# Nanobody variants against a Streptomyces ASCH domain-containing protein

The target is an ASCH domain-containing protein from Streptomyces: MWPRVNGMRALELGTIGEMRERLNALVLAGRKTATTGLLAEYVEETEGLEFEGERLALLGNDGDCVATIEITGVELTSFGGVTWEHATAEGEGDRSLDEWRTGHRRFWEDIGTPVDEDTPLVCLRFRLSSPCAGT

The starting nanobody, numbered sequentially along its chain: QVQLVESGGGLVQAGGSLRLSCAASGFTSSNSHSAWFRRAPGKEREFVAYINASGSRTEYTDSVKGRFTISRDHAKNTVSLQMNSLRPEDTAVYYCAKWSSRPGEEFTYWGQGTRVTVSA

The two are predicted to dock like this:
């Protein structure tokens, strides 16, 4: 089961450190409105897929809630099938799908979860929501 | 209109077996990926099993490994879930999903579910 903060599932972007800080800053600025996970990550999550209207706790490097986001879309796809619309919504500055794929393939390889064109993904859309309640 | 239709659900005693099937009506899906999800009362859809379009890859949630087997039959255009050594915790509505990410043929479909009840 994934972490819970204030009764919400946690969203942990990238790896701890500068990457997480950068990705969180993109969310807080309203530039990042999507994220991509591996379906294999859900093998340990008994609450299942996210759903529209679900609120998640965006976590900082210290494990504190830095913002609440609200899920606005959930889509199953394959790595090779990620759309330009989704890659753009991730807000990470990719100039093409090829850049998005190259960067994400490298990221997943670096963390020990390499992917290919057929690897199933969960594509989440979200918006920044209210501040974290109940500090 | 395209619909996925699950079948094979029912009531079974703990330790028993069931075989679920998922058939697509209204399209050929030879290049589609497939998964089974389940929804227990009060929960969202939990991932159960995945098989890629060619059938060369499978994934299972940890709680069903060694008990459940996902497979596909290209001739019948069906995906199946063999469920052995069933436990009361497997009680849920089981949904199949099929999707294609092929450019120009992108889709995602869900079935309406088939109920599995495992009695102690």
């Amino acid at each position: 089961m994934w972490p819970r903060v204030n009764g919400m599932r946690a969203l942990e972007l990238g790896t701890i450190g500068e990457m997480r800080e950068r990705l969180n800053a993109l969310v807080l600025a309203g530039r990042k409105t999507a994220t991509t996970g591996l379906l294999a990550e859900y093998v340990e999550e008994t609450e299942g897929l996210e759903f529209e209207g679900e609120r998640l706790a965006l976590l900082g490097n210290d494990g504190d809630c830095v913002a609440t986001i609200e899920i606005t879309g959930v889509e199953l796809t394959s790595f090779g099938g990620v759309t330009w619309e989704h890659a753009t919504a991730e807000g990470e500055g990719d100039r093409s799908l090829d850049e998005w794929r190259t960067g994400h393939r490298r990221f997943w390889e670096d963390i020990g979860t390499p992917v290919d064109e057929d690897t199933p993904l969960v594509c989440l859309r979200f918006r920044l929501s209210s501040p974290c309640a109940g500090t | 209109q395209v619909q996925l239709v699950e079948s094979g659900g029912g009531l079974v005693q703990a330790g028993g077996s069931l075989r679920l099937s998922c058939a697509a009506s209204g399209f050929t899906s030879s290049n589609s990926h497939s998964a089974w999800f389940r929804r227990a009362p009060g929960k969202e859809r939990e991932f159960v099993a995945y098989i890629n379009a060619s059938g060369s890859r499978t994934e299972y949630t940890d709680s069903v490994k060694g008990r459940f087997t996902i497979s596909r039959d290209h001739a019948k255009n069906t995906v199946s879930l063999q469920m052995n050594s069933l436990r009361p915790e497997d009680t849920a509505v089981y949904y199949c999903a099929k999707w294609s990410s092929r450019p120009g043929e992108e889709f995602t479909y869900w079935g309406q579910g088939t109920r599995v009840t495992v009695s102690a």

All structures and binding effects here are model predictions, and experiments might show something different.

## Round 1: S101N

What happens when the binder's Ser101, in CDR3, becomes asparagine?

Result: Predicted binding is reduced, and the starting design remains the incumbent. Ser101 hydrogen-bonds to the target's Thr77 and the backbone of Ser78, fitting closely against Ser78 and Gly81. The variant cannot be placed reliably on the target. Asparagine can also form hydrogen bonds, but it may be too large to make them here.

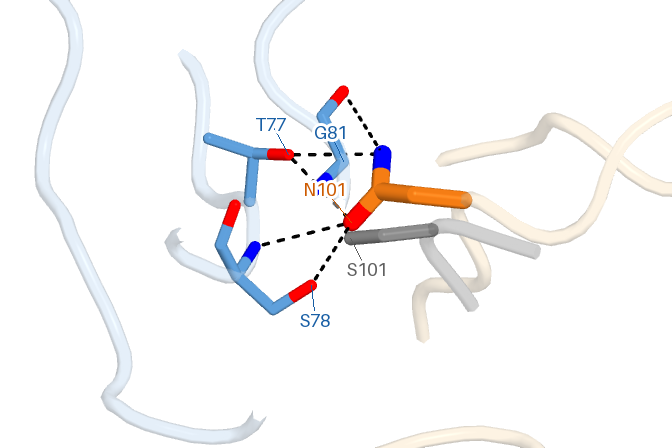
S101N beside target Thr77, Ser78 and Gly81, with the old side chain in gray, the new one in orange and target residues in blue. In every panel, a dashed line is a polar contact in that particular model; the description keeps to bonds found in a majority of the models.

## Round 2: Y50V

How does valine compare with the binder's Tyr50 in CDR2?

Result: The variant is expected to be a weaker binder, so tyrosine stays. Tyr50 hydrogen-bonds to the backbone of target Asp118 and rests against Pro120. With valine, the binding arrangement is uncertain. This short side chain has no hydroxyl, and it probably cannot replace the ring's packing either.

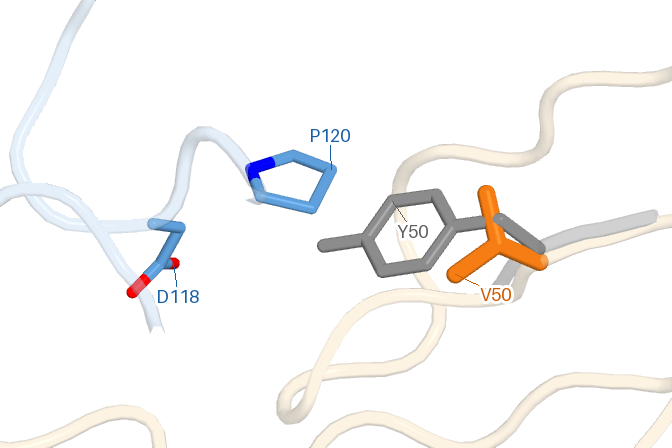
Y50V with target Asp118 and Pro120, the variant overlaid on the earlier design's pose.

## Round 3: N52G

What follows from swapping the binder's Asn52, in CDR2, for glycine?

Result: Predicted binding is reduced, and the swap is dropped. Asn52 only grazes target Asp118, yet the glycine variant has no dependable modelled position. So light a contact does not explain the loss by itself. Glycine may leave the loop too flexible.

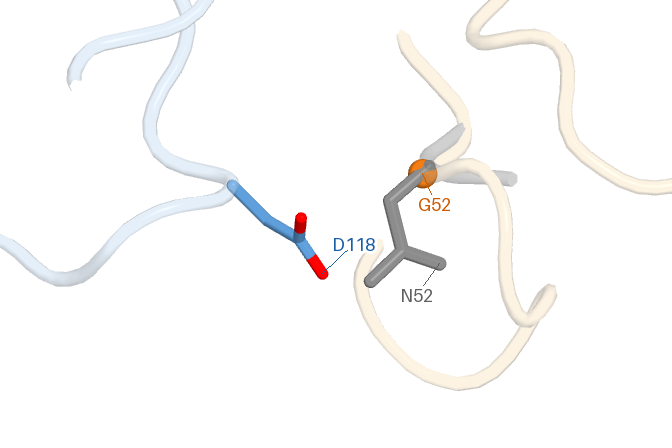
N52G with target Asp118, the variant overlaid on the earlier design's pose.

## Round 4: R57N

How does the binder fare with asparagine in place of Arg57 in CDR2?

Result: A weaker binder is expected, and arginine is retained. Arg57 forms a salt bridge with target Asp116, whereas the variant yields no trustworthy complex. Asparagine is shorter and neutral, so loss of the charge pair is a likely cause.

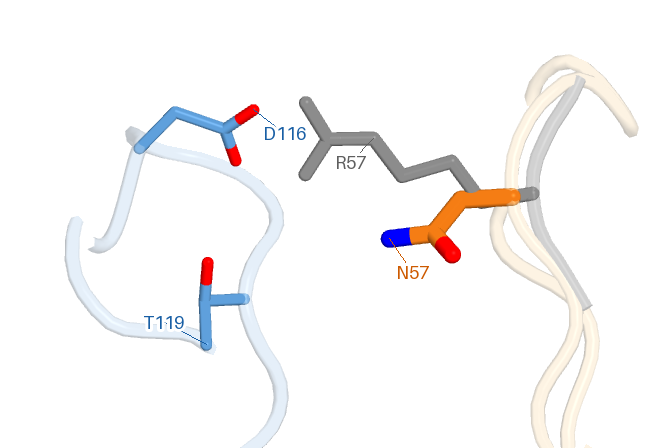
R57N with target Asp116 and Thr119, the variant overlaid on the earlier design's pose.

## Round 5: H33N

What is the effect of changing the binder's His33, in CDR1, to asparagine?

Result: The swap reduces predicted binding and is set aside. His33 hydrogen-bonds to target Ser78 and lies against Asp118. Where the variant would sit is unclear. Asparagine keeps a polar group, but it may lack the reach and flat surface that the ring supplies.

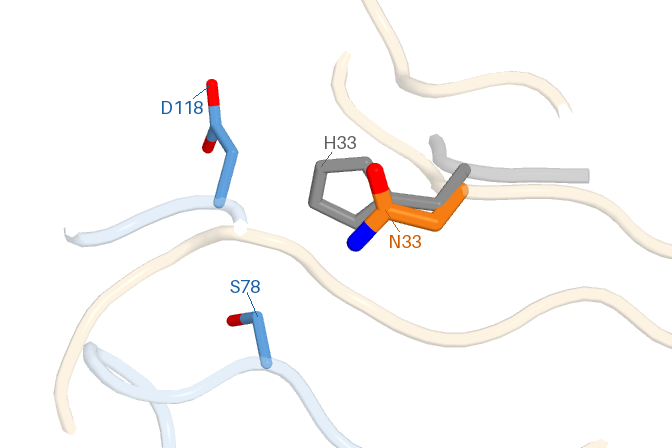
H33N with target Ser78 and Asp118.

## Round 6: N52H

What does histidine do in place of the binder's Asn52 in CDR2?

Result: Predicted binding is reduced, leaving the incumbent as it is. Asparagine makes slight contact with target Asp118, and the histidine variant cannot be positioned with confidence. Since both glycine and a larger ring do worse, asparagine's particular size and polarity may suit this spot.

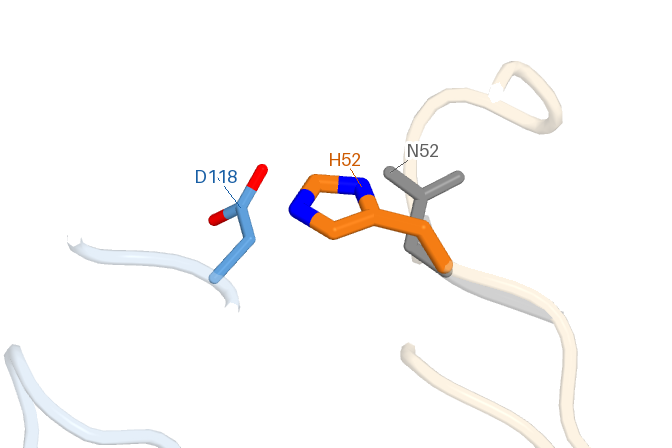
N52H with target Asp118, the variant overlaid on the earlier design's pose.

## Round 7: E106H

What happens when the binder's Glu106, in CDR3, becomes histidine?

Result: Predicted binding is improved, and this variant becomes the incumbent. Glu106 only brushes target Gly81 and Thr83. His106 hydrogen-bonds to the Gly81 backbone and settles against Thr83, although the binder's His33 loses its hydrogen bond to target Ser78. Unlike a charged glutamate, histidine can donate a hydrogen bond and offers a ring for packing, which plausibly outweighs that loss.

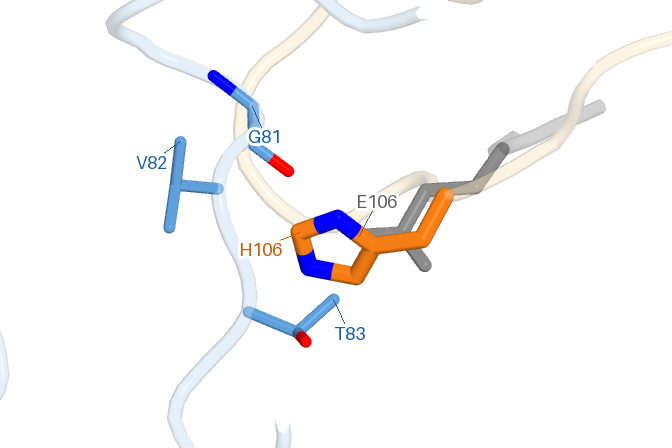
E106H with target Gly81, Val82 and Thr83.

## Round 8: R57K

How does lysine compare with the binder's Arg57 in CDR2?

Result: Predicted binding is essentially unchanged, and the incumbent keeps arginine. Both side chains form a salt bridge with target Asp116. Taken with the loss from R57N, this suggests that a long, positively charged side chain matters more than which of the two provides it.

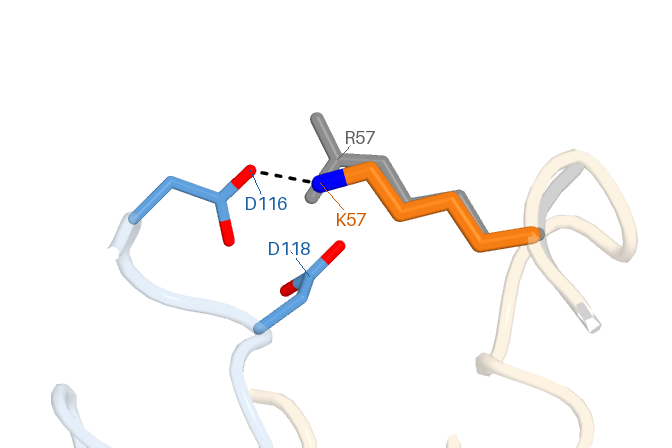
R57K with target Asp116 and Asp118.

## Round 9: A97W

What follows from placing tryptophan at the binder's Ala97, at the base of CDR3?

Result: The variant is expected to be a much weaker binder, so alanine stays. Ala97 lies just within reach of target Leu76, and no reliable complex emerges with tryptophan. The bulky ring probably crowds the area where the binder's Phe37 and Trp110 already meet target Leu49 and Leu76.

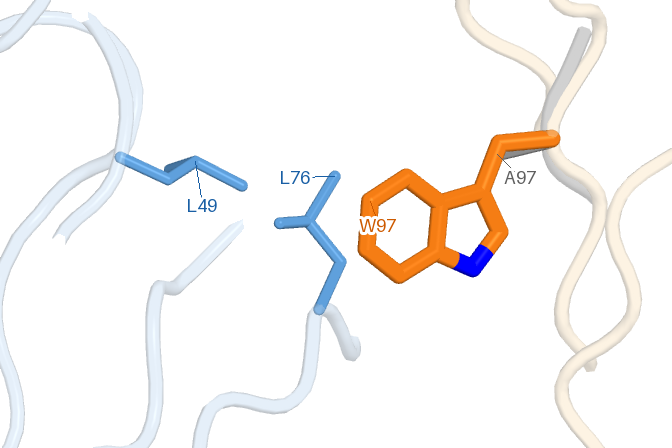
A97W with target Leu49 and Leu76.

## Round 10: F107K

How does the binder fare with lysine in place of Phe107 in CDR3?

Result: Predicted binding is greatly improved, and F107K joins E106H in the incumbent. Phe107 has no consistent contact with the target, and Lys107 only skims target Glu75. The larger change is next door, where the binder's Thr108 gains backbone and side-chain hydrogen bonds to Glu75 and packing against Leu76. Meanwhile, binder Trp99 loses its contact with target Ser78, and binder His106 loses its hydrogen bond to Gly81. A polar residue near the acidic Glu75 may help this stretch of CDR3 settle against the target, though no salt bridge is seen.

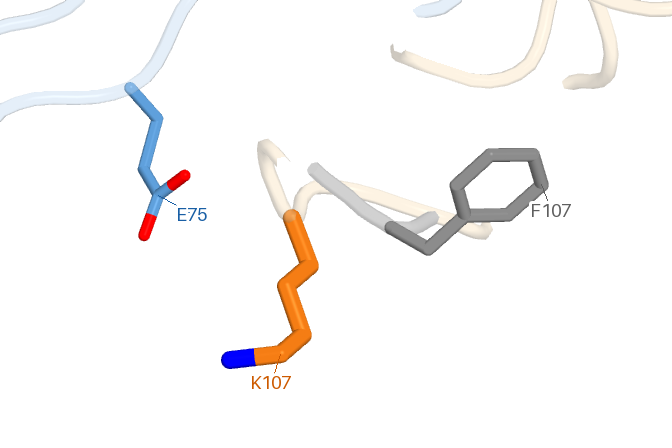
F107K with target Glu75, the old binder overlaid on the new pose.

## Round 11: Y50S

What is the effect of changing the binder's Tyr50, in CDR2, to serine?

Result: Predicted binding is sharply reduced, and tyrosine is retained. Tyr50 reaches the backbone of target Asp118 and leans on Pro120, while the serine variant has no well-defined placement. Serine carries a hydroxyl, but much closer to the main chain. Together with Y50V, this points to a need for tyrosine's length and ring.

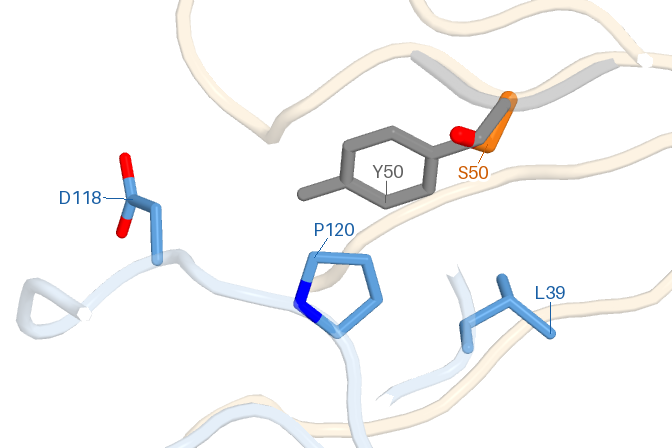
Y50S with target Leu39, Asp118 and Pro120, the variant overlaid on the earlier design's pose.

## Round 12: W99S

What does serine do in place of the binder's Trp99 in CDR3?

Result: A much weaker binder is expected, and the incumbent stands. Trp99 presses against target Leu76 and Thr77. With serine, the nanobody adopts a different pose, in which Ser99 makes only faint contact with target Leu39, Ala40 and Val43. The broad tryptophan ring seems to help set the binder's orientation.

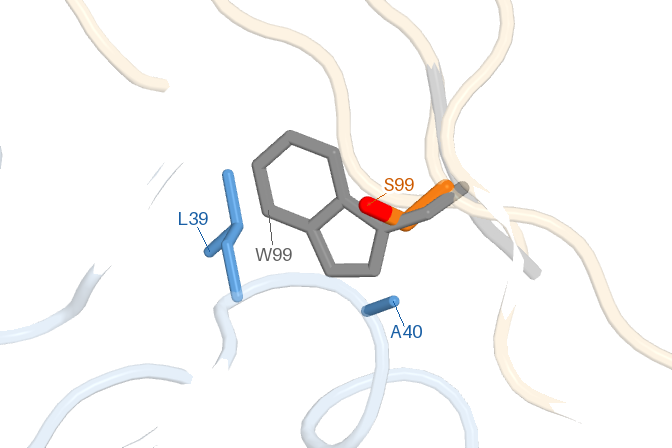
W99S with target Leu39 and Ala40, the old binder overlaid on the new pose.

## Round 13: G104R

What happens when the binder's Gly104, in CDR3, becomes arginine?

Result: The variant is expected to be a stronger binder, and G104R is carried forward with E106H and F107K. Gly104 lightly contacts target Gly81 and Thr83, and Arg104 merely grazes Thr83. The new packing appears elsewhere: binder Arg57, Glu59 and Pro103 meet target Thr119, Pro120 and Gly81, respectively. Arginine's own contacts do not explain the gain, but replacing a flexible glycine may steady the loop.

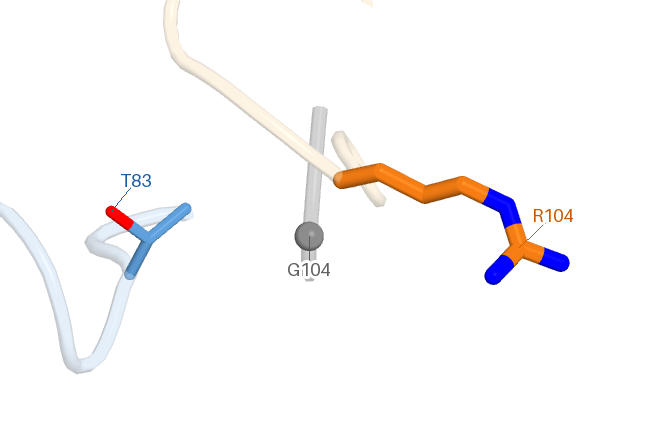
G104R with target Thr83.

## Round 14: K107H

How does histidine compare with the binder's Lys107 in CDR3?

Result: Predicted binding stays about the same, so lysine remains. Each residue makes only marginal contact with target Glu75. Histidine is a ring and is usually uncharged at neutral pH, so the advantage over phenylalanine may come from polarity more than from a full positive charge or a flexible chain.

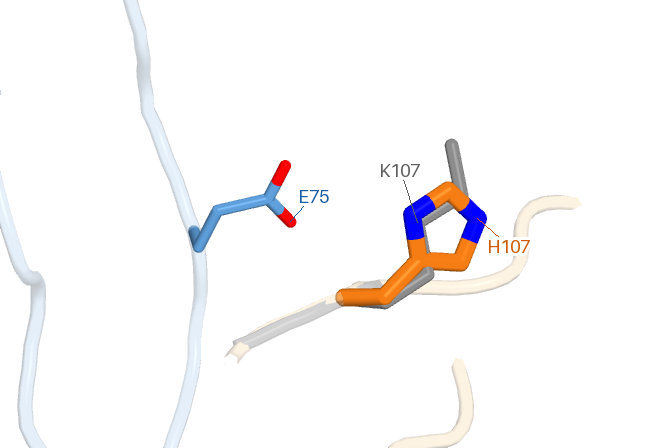
K107H with target Glu75.

## Round 15: H106E

What follows from returning the binder's His106 to glutamate, now that its CDR3 neighbors have changed?

Result: Predicted binding is reduced, and histidine stays. In the current incumbent, His106 nestles among target Glu75, Thr77, Val82, Thr83, His86 and Cys123, with hydrogen bonds to the backbones of Gly81 and Thr83. Glu106 keeps contact with Glu75, His86 and Cys123 and adds a salt bridge to target Arg125, but it loses the hydrogen bonds and the remaining packing. The new charge pair apparently does not make up for the poorer fit.

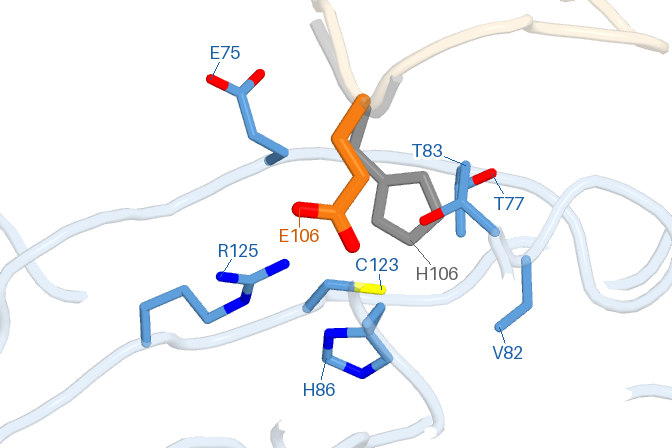
H106E with target Glu75, Thr77, Val82, Thr83, His86, Cys123 and Arg125.

## Round 16: T108N

How does the binder fare with asparagine in place of Thr108 in CDR3?

Result: The swap greatly reduces predicted binding and is not kept. Both residues lie against target Leu76 and hydrogen-bond to its backbone, but asparagine loses threonine's hydrogen bonds to Glu75. Along the loop, binder Pro103 loses its packing with target Gly81, and binder His106 loses its Thr77 contact and Gly81 hydrogen bond. Threonine's compact, branched shape and hydroxyl may keep CDR3 aligned with the target strand.

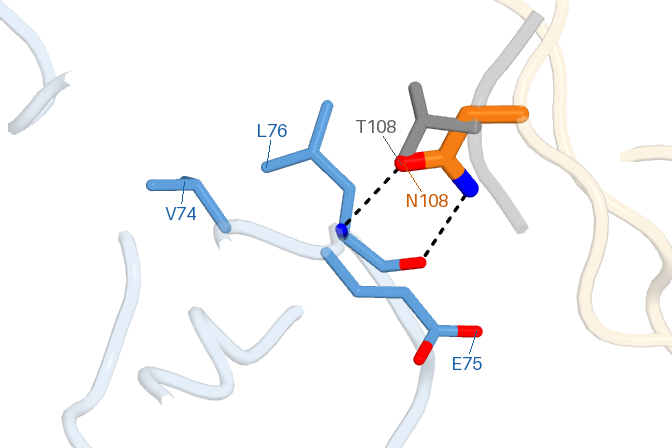
T108N with target Val74, Glu75 and Leu76.

## Round 17: E105T

What is the effect of changing the binder's Glu105, in CDR3, to threonine?

Result: The variant is expected to be a far weaker binder, so glutamate is retained. Glu105 has only a glancing contact with target Thr83, yet the variant cannot be placed with any assurance. The contacts do not account for so large a loss. Threonine branches close to the backbone and might disturb the shape of the loop.

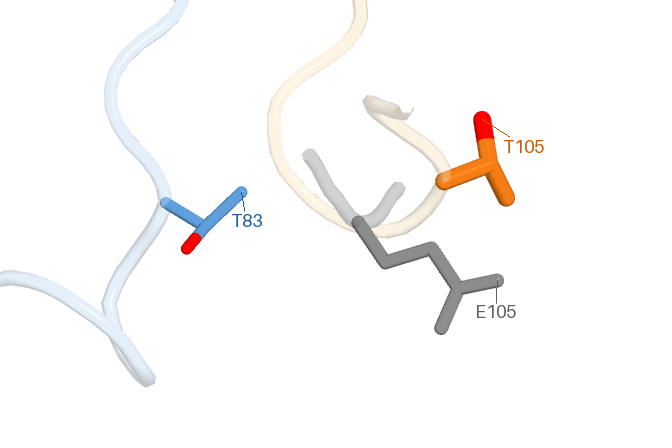
E105T with target Thr83.

## The design with G104R, E106H and F107K

The best design of the series is the incumbent from round 13. It is expected to be a much stronger binder than the start, and its interface is predicted with confidence.

Its sequence is: QVQLVESGGGLVQAGGSLRLSCAASGFTSSNSHSAWFRRAPGKEREFVAYINASGSRTEYTDSVKGRFTISRDHAKNTVSLQMNSLRPEDTAVYYCAKWSSRPREHKTYWGQGTRVTVSA

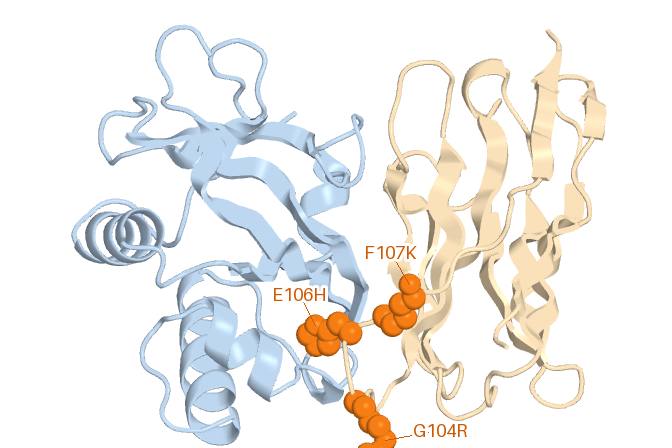
The whole final complex, with the target in pale blue, the binder in pale orange and the side chains from G104R, E106H and F107K as orange spheres.

## What does this target want from a binder?

The predictions favor a CDR3 that fits closely along target Glu75 to Thr83. On the binder, that means a large aromatic at 99, threonine at 108 to hydrogen-bond with the strand, and histidine at 106 to combine packing with bonds to the target backbone. Arginine is preferred to glycine at 104, and lysine or histidine to phenylalanine at 107, probably for indirect reasons.

Around target Asp116 to Pro120, the predictions favor the binder's Tyr50, His33 and Asn52, with arginine or lysine at 57. In the final model, Asn52 hydrogen-bonds to target Asp118. The binder's framework aromatics Phe37, Phe47 and Trp110 cover target Leu39, Val43, Leu49 and Leu76, while its Glu44 and Arg45 pair backbone to backbone with target Glu47 and Leu49, though no swap tests these framework positions.

The predictions disfavor small side chains at binder positions 50 and 99, tryptophan at 97, glycine or histidine at 52, and asparagine at 33, 57, 101 or 108. They also favor keeping Glu105 over threonine, which shows that a residue with little target contact is not necessarily free to change.